User: The target is a bacterial cupin domain-containing protein.

Target sequence: MYDFLTPEIKPIITASILKHAEGEKLFSPSQDITLKVSGVNSEFASTFEIGVPVGFDVGAHFHKRTEELFYVTSGKLLFMAFEPVEYTDNWFDWVGPNGERPVICEAGTLIHVPNYTPHAFANISNETARMVFQASPPPDHEEYFKGLIEILNSNSVVDSKSIEALRKKHDVHQITKLRFLDGHDTPDEKNFQ

Starting binder: MLEVYERKDALTQAEKNRFYEFAEELYKEEFGDDDDADDQEFFKWYNKNLEEILEQFLEKLRQ

Structure prediction before any mutation:
Amino acid sequence: MYDFLTPEIKPIITASILKHAEGEKLFSPSQDITLKVSGVNSEFASTFEIGVPVGFDVGAHFHKRTEELFYVTSGKLLFMAFEPVEYTDNWFDWVGPNGERPVICEAGTLIHVPNYTPHAFANISNETARMVFQASPPPDHEEYFKGLIEILNSNSVVDSKSIEALRKKHDVHQITKLRFLDGHDTPDEKNFQ
Amino acid sequence: MLEVYERKDALTQAEKNRFYEFAEELYKEEFGDDDDADDQEFFKWYNKNLEEILEQFLEKLRQ
Repeated sequence: MYDFLTPEIKPIITASILKHAEGEKLFSPSQDITLKVSGVNSEFASTFEIGVPVGFDVGAHFHKRTEELFYVTSGKLLFMAFEPVEYTDNWFDWVGPNGERPVICEAGTLIHVPNYTPHAFANISNETARMVFQASPPPDHEEYFKGLIEILNSNSVVDSKSIEALRKKHDVHQITKLRFLDGHDTPDEKNFQ
Repeated sequence: MLEVYERKDALTQAEKNRFYEFAEELYKEEFGDDDDADDQEFFKWYNKNLEEILEQFLEKLRQ
């Protein structure tokens, strides 16, 4: 670290071609995360491949600085990206000002999330879903995921306050809680378009 | 109700960024600068006060 008395030294940015499954695997008990383009290797965006297990609900959240793109590559996810007219603990029931509702997003769906936009996804199907996720400008997402892994691995008991502090440090502002749905808590896909 | 969202959505992206920062400053002025504050509580307040926040922001833009 040598930047406080010298001109800013930018990382060396090189081209890459990564085939499916190539990249840095980041351990997460909730998602299968592969870093494809690091924020130190791109000035504009960081890019991940993500596998979302059955029943995982990331919870509604937003970012103050980061715009995001999601592209579903296999399976399907319930997704929302709008400011609801009423904030409750269950984003499955949220309605936006123009009647927006959560939507089933199948492979081939692109979701664009401006900064300050509440958004969420959940796998309410019976198979793992996969997507490409990109954040721009690149936040320190890799430091976020590494910090999350440390918290989850350091003790068997999840410390929600430490997770909230980590999230806020990395521009992740949680509105509803992360959870794993069981079969009785999983809504019917027919309730959504 | 829906009219306030339409007015907010008519802002440019640069104006929206400043609007959200302005809303956060108002919240901190009223409830204190607590980094541990629950973001759900901010959004509940924001939702209830959106029209007033927007009017104050728009008035500030004209200055």

All structures and effects on binding discussed here are computed estimates, and none has been checked by experiment.

The first round changes the binder at L2N and K8Y in helix 1 and D39H in helix 3. What happens?

Model: The combination is predicted to weaken binding. In the starting design, L2 rests against the target's P97, K8 forms a salt bridge with its E83, and D39 lies against its H173. The variant cannot be placed reliably on the target, so its contacts are unknown. Losing the salt bridge may matter, but the changes cannot be separated here. The starting design remains the current lead.

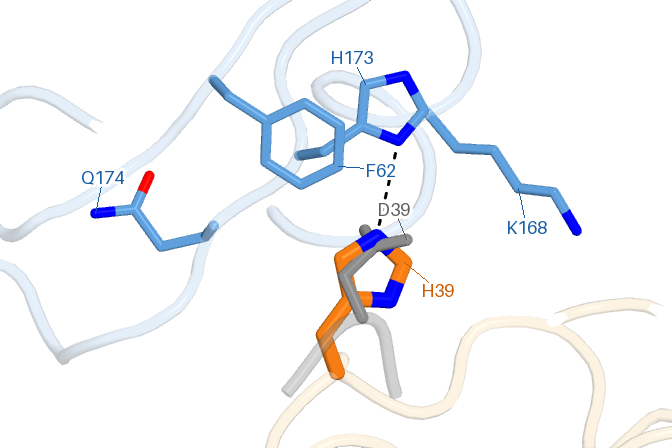
D39H near the target's F62, K168, H173 and Q174, with the old side chain gray, the new one orange and target residues blue. Throughout, dashed lines are the polar contacts of just the one model drawn; the text counts only contacts that most of the models share.

User: What about L2E, with Y20L in helix 2 and F43Y in helix 3?

Model: Predicted binding stays about the same, so none is kept. E2 lets go of the target's P97. Binder Y20 hydrogen-bonds to the target's E83 and leans on its Y116, whereas L20 meets target F62 instead. Y43 keeps the phenylalanine's contacts with target Y87 and I175 but loses F62.

The binder also shifts. Its Y5 moves from target P97 to V85, its Q13 and N17 lose hydrogen bonds to target N115, and its N17 and E21 engage target Y116. These gains and losses may roughly cancel.

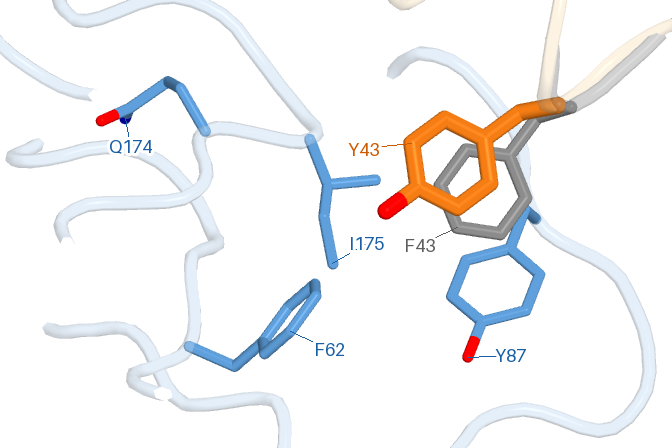
F43Y beside the target's F62, Y87, Q174 and I175, with the old binder laid onto the new pose.

User: How does K8H fare alone?

Model: It is predicted to destabilize the complex and is dropped. Lysine's long, positively charged side chain pairs with the target's E83, while histidine is shorter and mostly neutral. No dependable binding arrangement emerges for the variant, which suggests that this salt bridge helps position the binder.

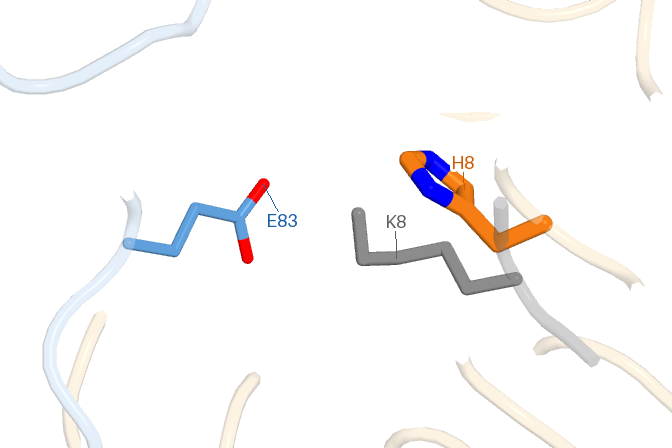
K8H next to the target's E83.

User: And L2R by itself?

Model: The modelled interface is essentially unchanged. Leucine sits against the target's P97, while arginine only grazes P97 and N98. That hydrophobic contact apparently contributes little. The current lead keeps L2.

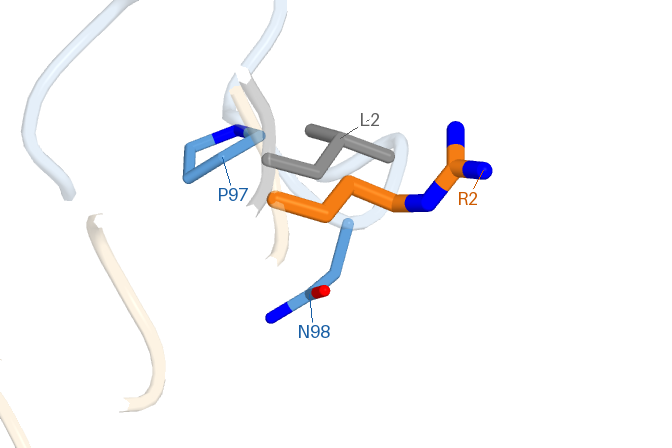
L2R near the target's P97 and N98.

User: What does Y20I do?

Model: Binding is predicted to weaken, so Y20 stays. Isoleucine has neither the hydroxyl that bonds to the target's E83 nor the ring that meets its Y116, and the variant's placement becomes uncertain. Leucine was tolerated here, but with other changes and a shifted binder, so a nonpolar side chain is not necessarily an adequate replacement.

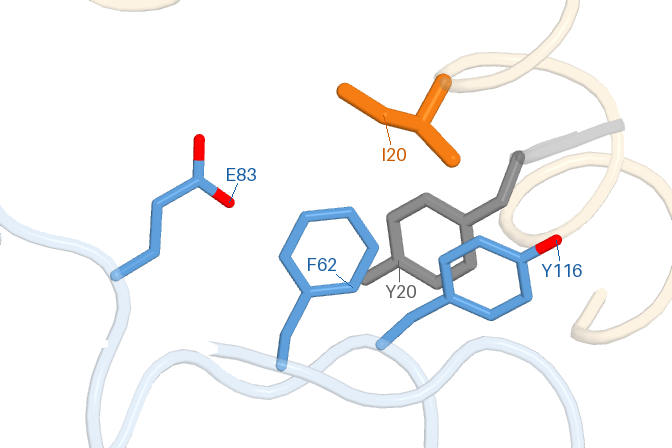
Y20I with the target's F62, E83 and Y116.

User: Next is Q40L, in helix 3.

Model: This change is predicted to stabilize the complex, and the variant becomes the current lead. Glutamine hydrogen-bonds to the target's D89 and to the backbone of its I175, which it also lies against. Leucine gives up those bonds and settles against target Y87, T88 and D89. Elsewhere, binder Y5 gains contact with target V85, and binder Y46 with target E83. Nonpolar packing along this loop seems worth more than hydrogen bonds that must compete with water.

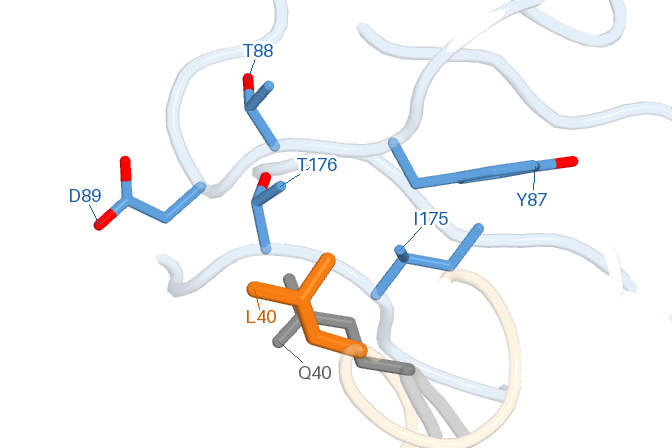
Q40L among the target's Y87, T88, D89, I175 and T176.

User: What follows from L26A in helix 2?

Model: It makes no appreciable difference to predicted binding. Neither leucine nor alanine maintains contact with the target from this position, so shortening the side chain takes nothing from the interface. L26 is retained.

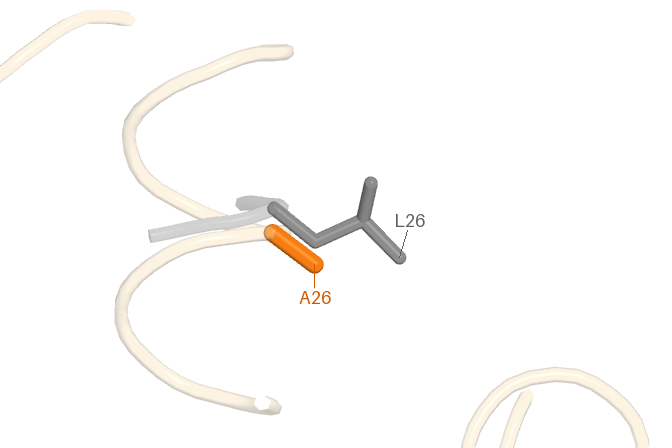
L26A, with no target residue close enough to be drawn.

User: Suppose E21K in helix 2 is combined with L40V and F43G.

Model: The modelled interface deteriorates sharply, and the set is discarded. In the current lead, E21 only brushes the target's Y116, but L40 covers target Y87, T88 and D89, and F43 nestles among target F62, Y87 and I175. The variant has no trustworthy bound position. Shrinking both hydrophobic residues plausibly hollows out this patch, and glycine may loosen the helix, though no single change can be blamed.

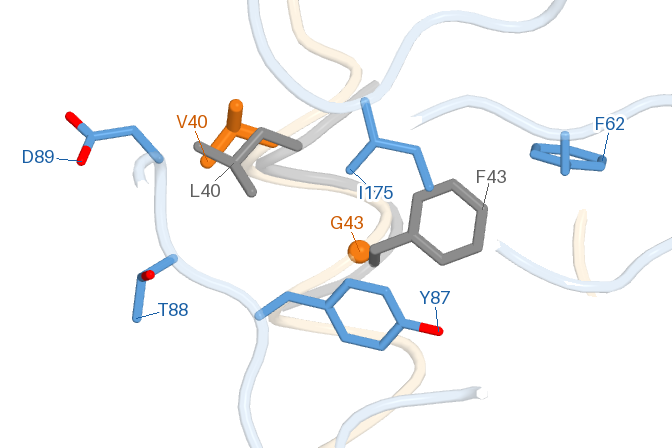
L40V and F43G near the target's F62, Y87, T88, D89 and I175, with the variant laid onto the earlier design's pose.

User: How about F43Q alone?

Model: Glutamine here is predicted to strengthen binding, and it joins L40 in the current lead. It loses phenylalanine's contact with the target's F62 but still lies against Y87 and I175, and its amide adds a hydrogen bond to Y87. That bond may outweigh the lost contact. The position evidently does not require a ring.

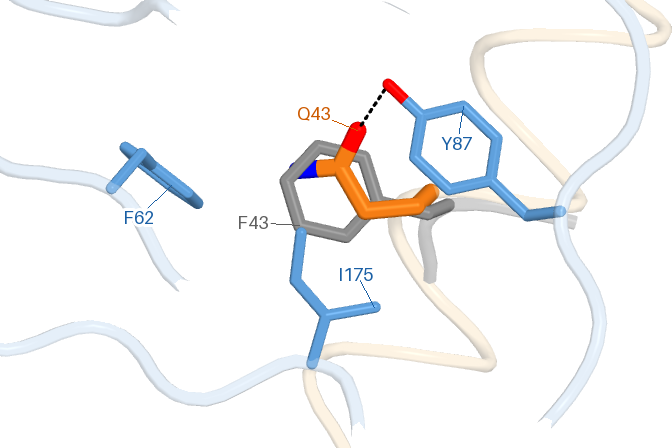
F43Q with the target's F62, Y87 and I175.

User: What is the effect of K44S, the next residue along helix 3?

Model: The complex is predicted to be less stable, so K44 stays. Lysine lies along the target's Y87, which serine can scarcely reach. Lysine's long hydrocarbon stem probably supplies useful packing against the aromatic ring, and serine is also less favorable in a helix.

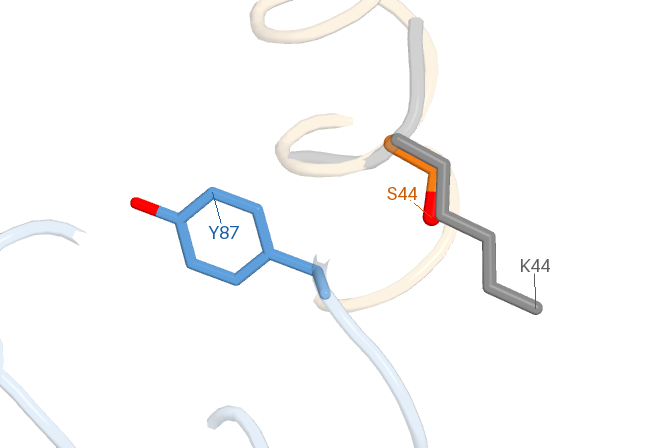
K44S beside the target's Y87.

User: And D39G?

Model: The modelled interface improves, and G39 is carried forward. In the preceding design, aspartate makes only glancing contact with the target's K168, H173 and Q174. Glycine is similarly loose, skimming Q174 and I175, so the contacts do not explain the gain. One possibility is that removing a charge without a firm partner helps in this very acidic stretch of the binder.

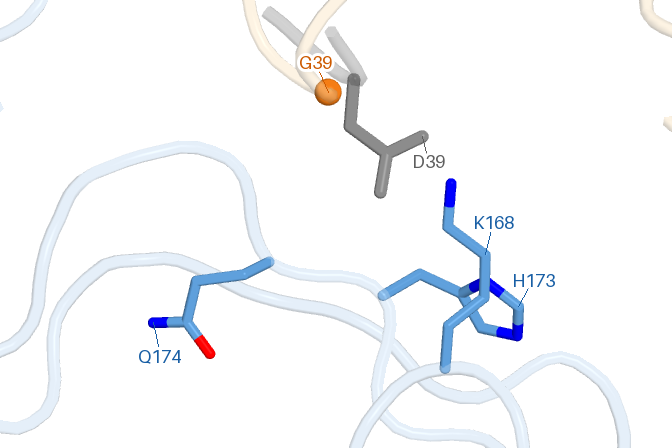
D39G near the target's K168, H173 and Q174.

User: Now take A37L, in the loop before helix 3, together with G39Y and Q43F.

Model: Together they are predicted to strengthen binding, and all three enter the current lead. Residue 37 has no lasting target contact before or after. Where glycine offered almost nothing, Y39 fits against the target's F62, H173 and I175 and hydrogen-bonds to its K64. Restoring F43 gives up the hydrogen bond to target Y87 but regains F62, while still touching Y87 and I175.

The two rings may work together to cover the hydrophobic surface around F62 and I175. No change is isolated, however, so this does not show that phenylalanine beats glutamine at 43.

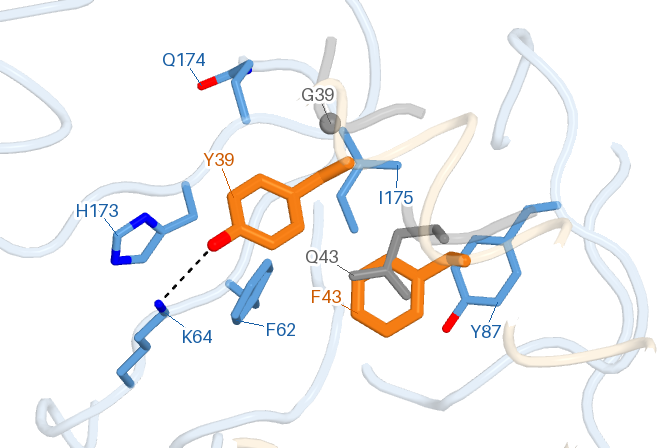
Q43F and G39Y among the target's F62, K64, Y87, H173, Q174 and I175.

User: What does D35Q do in that same binder loop?

Model: Predicted binding holds level, and D35 is kept. Its backbone hydrogen-bonds to the target's K168, while Q35 makes only faint contact with that lysine. Neither the bond nor the negative charge appears to count for much here.

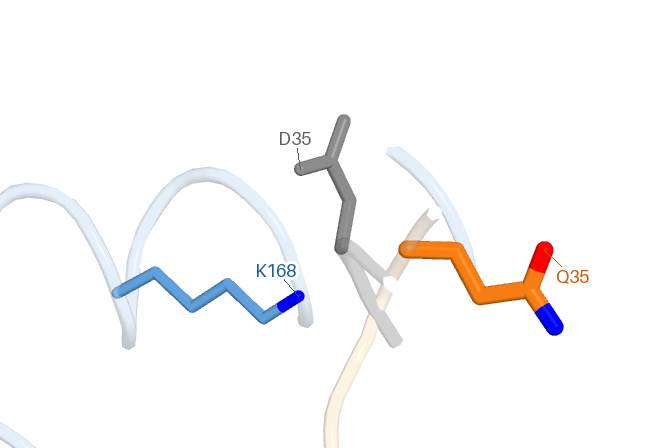
D35Q next to the target's K168.

User: How does Y20Q turn out?

Model: It is predicted to destabilize the complex and is not adopted. Glutamine still meets the target's Y116 but does not reproduce tyrosine's hydrogen bond to E83. Binder Y46 also loses its hydrogen bond and packing with E83. Y20 may therefore help organize the contacts around that glutamate, which a polar side chain alone does not guarantee.

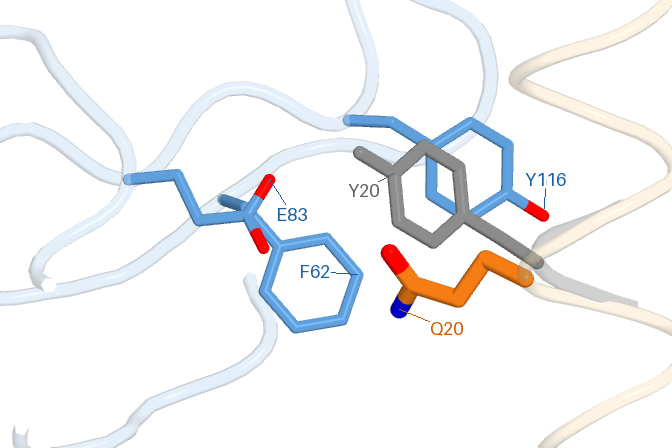
Y20Q with the target's F62, E83 and Y116.

User: What about Y20W with E24Y, also in helix 2, and D35N?

Model: With this set the modelled interface deteriorates, leaving the current lead in place. W20 spreads across the target's F62, K64 and Y116 but lacks the bond to E83. E24's salt bridge with target K64 disappears, and Y24 hardly reaches target K168. N35 loses the backbone bond to K168.

Binder E21 takes over the salt bridge and engages target Y116, but binder Y5 leaves target E83 and binder Q13 loses its hydrogen bonds to target N115. The extra aromatic bulk seems not to repay these losses, though each change's share is unknown.

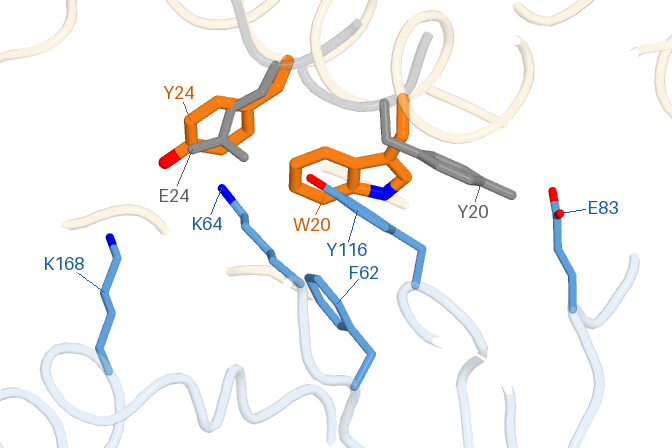
Y20W and E24Y near the target's F62, K64, E83, Y116 and K168.

User: Consider Y5F in helix 1 with F43P and N47A in helix 3.

Model: Weaker binding is predicted, so none is kept. F5 preserves tyrosine's contacts with the target's E83, V85 and P97. P43 keeps target Y87 and I175 but loses F62. A47 still touches Y87, yet cannot make asparagine's hydrogen bonds to the backbone of target P84 and V85.

Binder Y39 gains contacts with target E164 and Q174, and binder D36 moves away from the like-charged E164. However, binder Q13 loses its bond to the target's N115 backbone, and binder D35 its bond to K168. Proline distorting helix 3 is a plausible cause, but it is not tested alone.

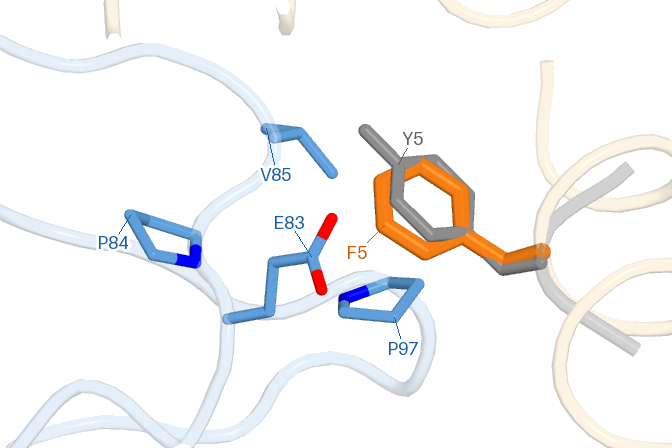
Y5F against the target's E83, P84, V85 and P97.

User: And N47Y alone?

Model: The complex is predicted to be about as stable as before, so N47 stays. Tyrosine exchanges the hydrogen bonds to the target's P84 and V85 backbone for packing along V85, E86 and Y87, while binder K44 loses contact with Y87. The broader packing apparently just offsets what is lost.

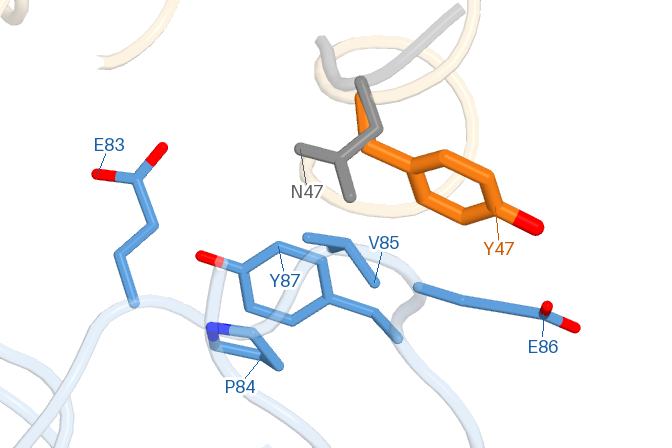
N47Y beside the target's E83, P84, V85, E86 and Y87.

User: Which design comes out best overall, and what does this target want from a binder?

Model: The best is the current lead, which differs from the start by A37L, D39Y and Q40L, with F43 restored. It is predicted to bind far more strongly than the starting design, and its modelled interface is confident.

Final binder: MLEVYERKDALTQAEKNRFYEFAEELYKEEFGDDDDLDYLEFFKWYNKNLEEILEQFLEKLRQ

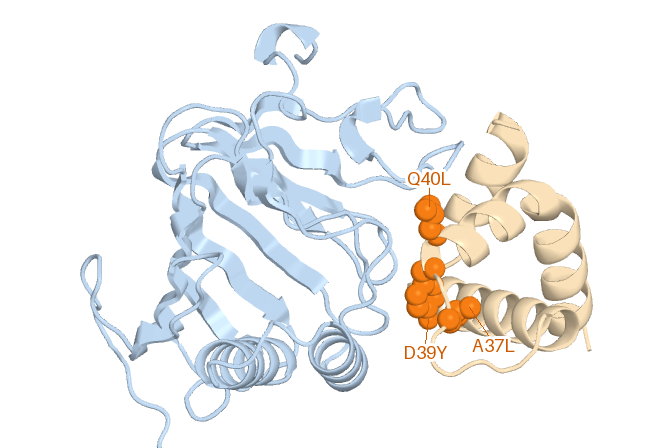
The whole final complex, with the target pale blue, the binder pale orange and the side chains that differ from the start as orange spheres.

The predictions favor substantial side chains on binder helix 3, covering the target's F62, Y87 and I175. These are leucine at 40, a long side chain such as lysine at 44, and tyrosine at 39 with phenylalanine at 43, a pair supported only as part of a combined change. Glutamine also does well at 43, in a design without Y39. Position 47 accepts either asparagine's hydrogen bonds or tyrosine's packing.

On the polar side, the predictions favor a positive charge at binder position 8 and tyrosine at 20, both engaging the target's E83 alongside binder Y46. Binder E24 pairs with target K64, and binder Q13 and N17 bond to target N115, although their individual worth is untested. Binder positions 2, 26 and 35 tolerate the single changes tried.

The predictions argue against histidine at 8, isoleucine or glutamine at 20, aspartate at 39 and serine at 44. Less certainly, since the evidence comes from combined changes, they also disfavor shrinking 40 and 43 together or placing proline at 43.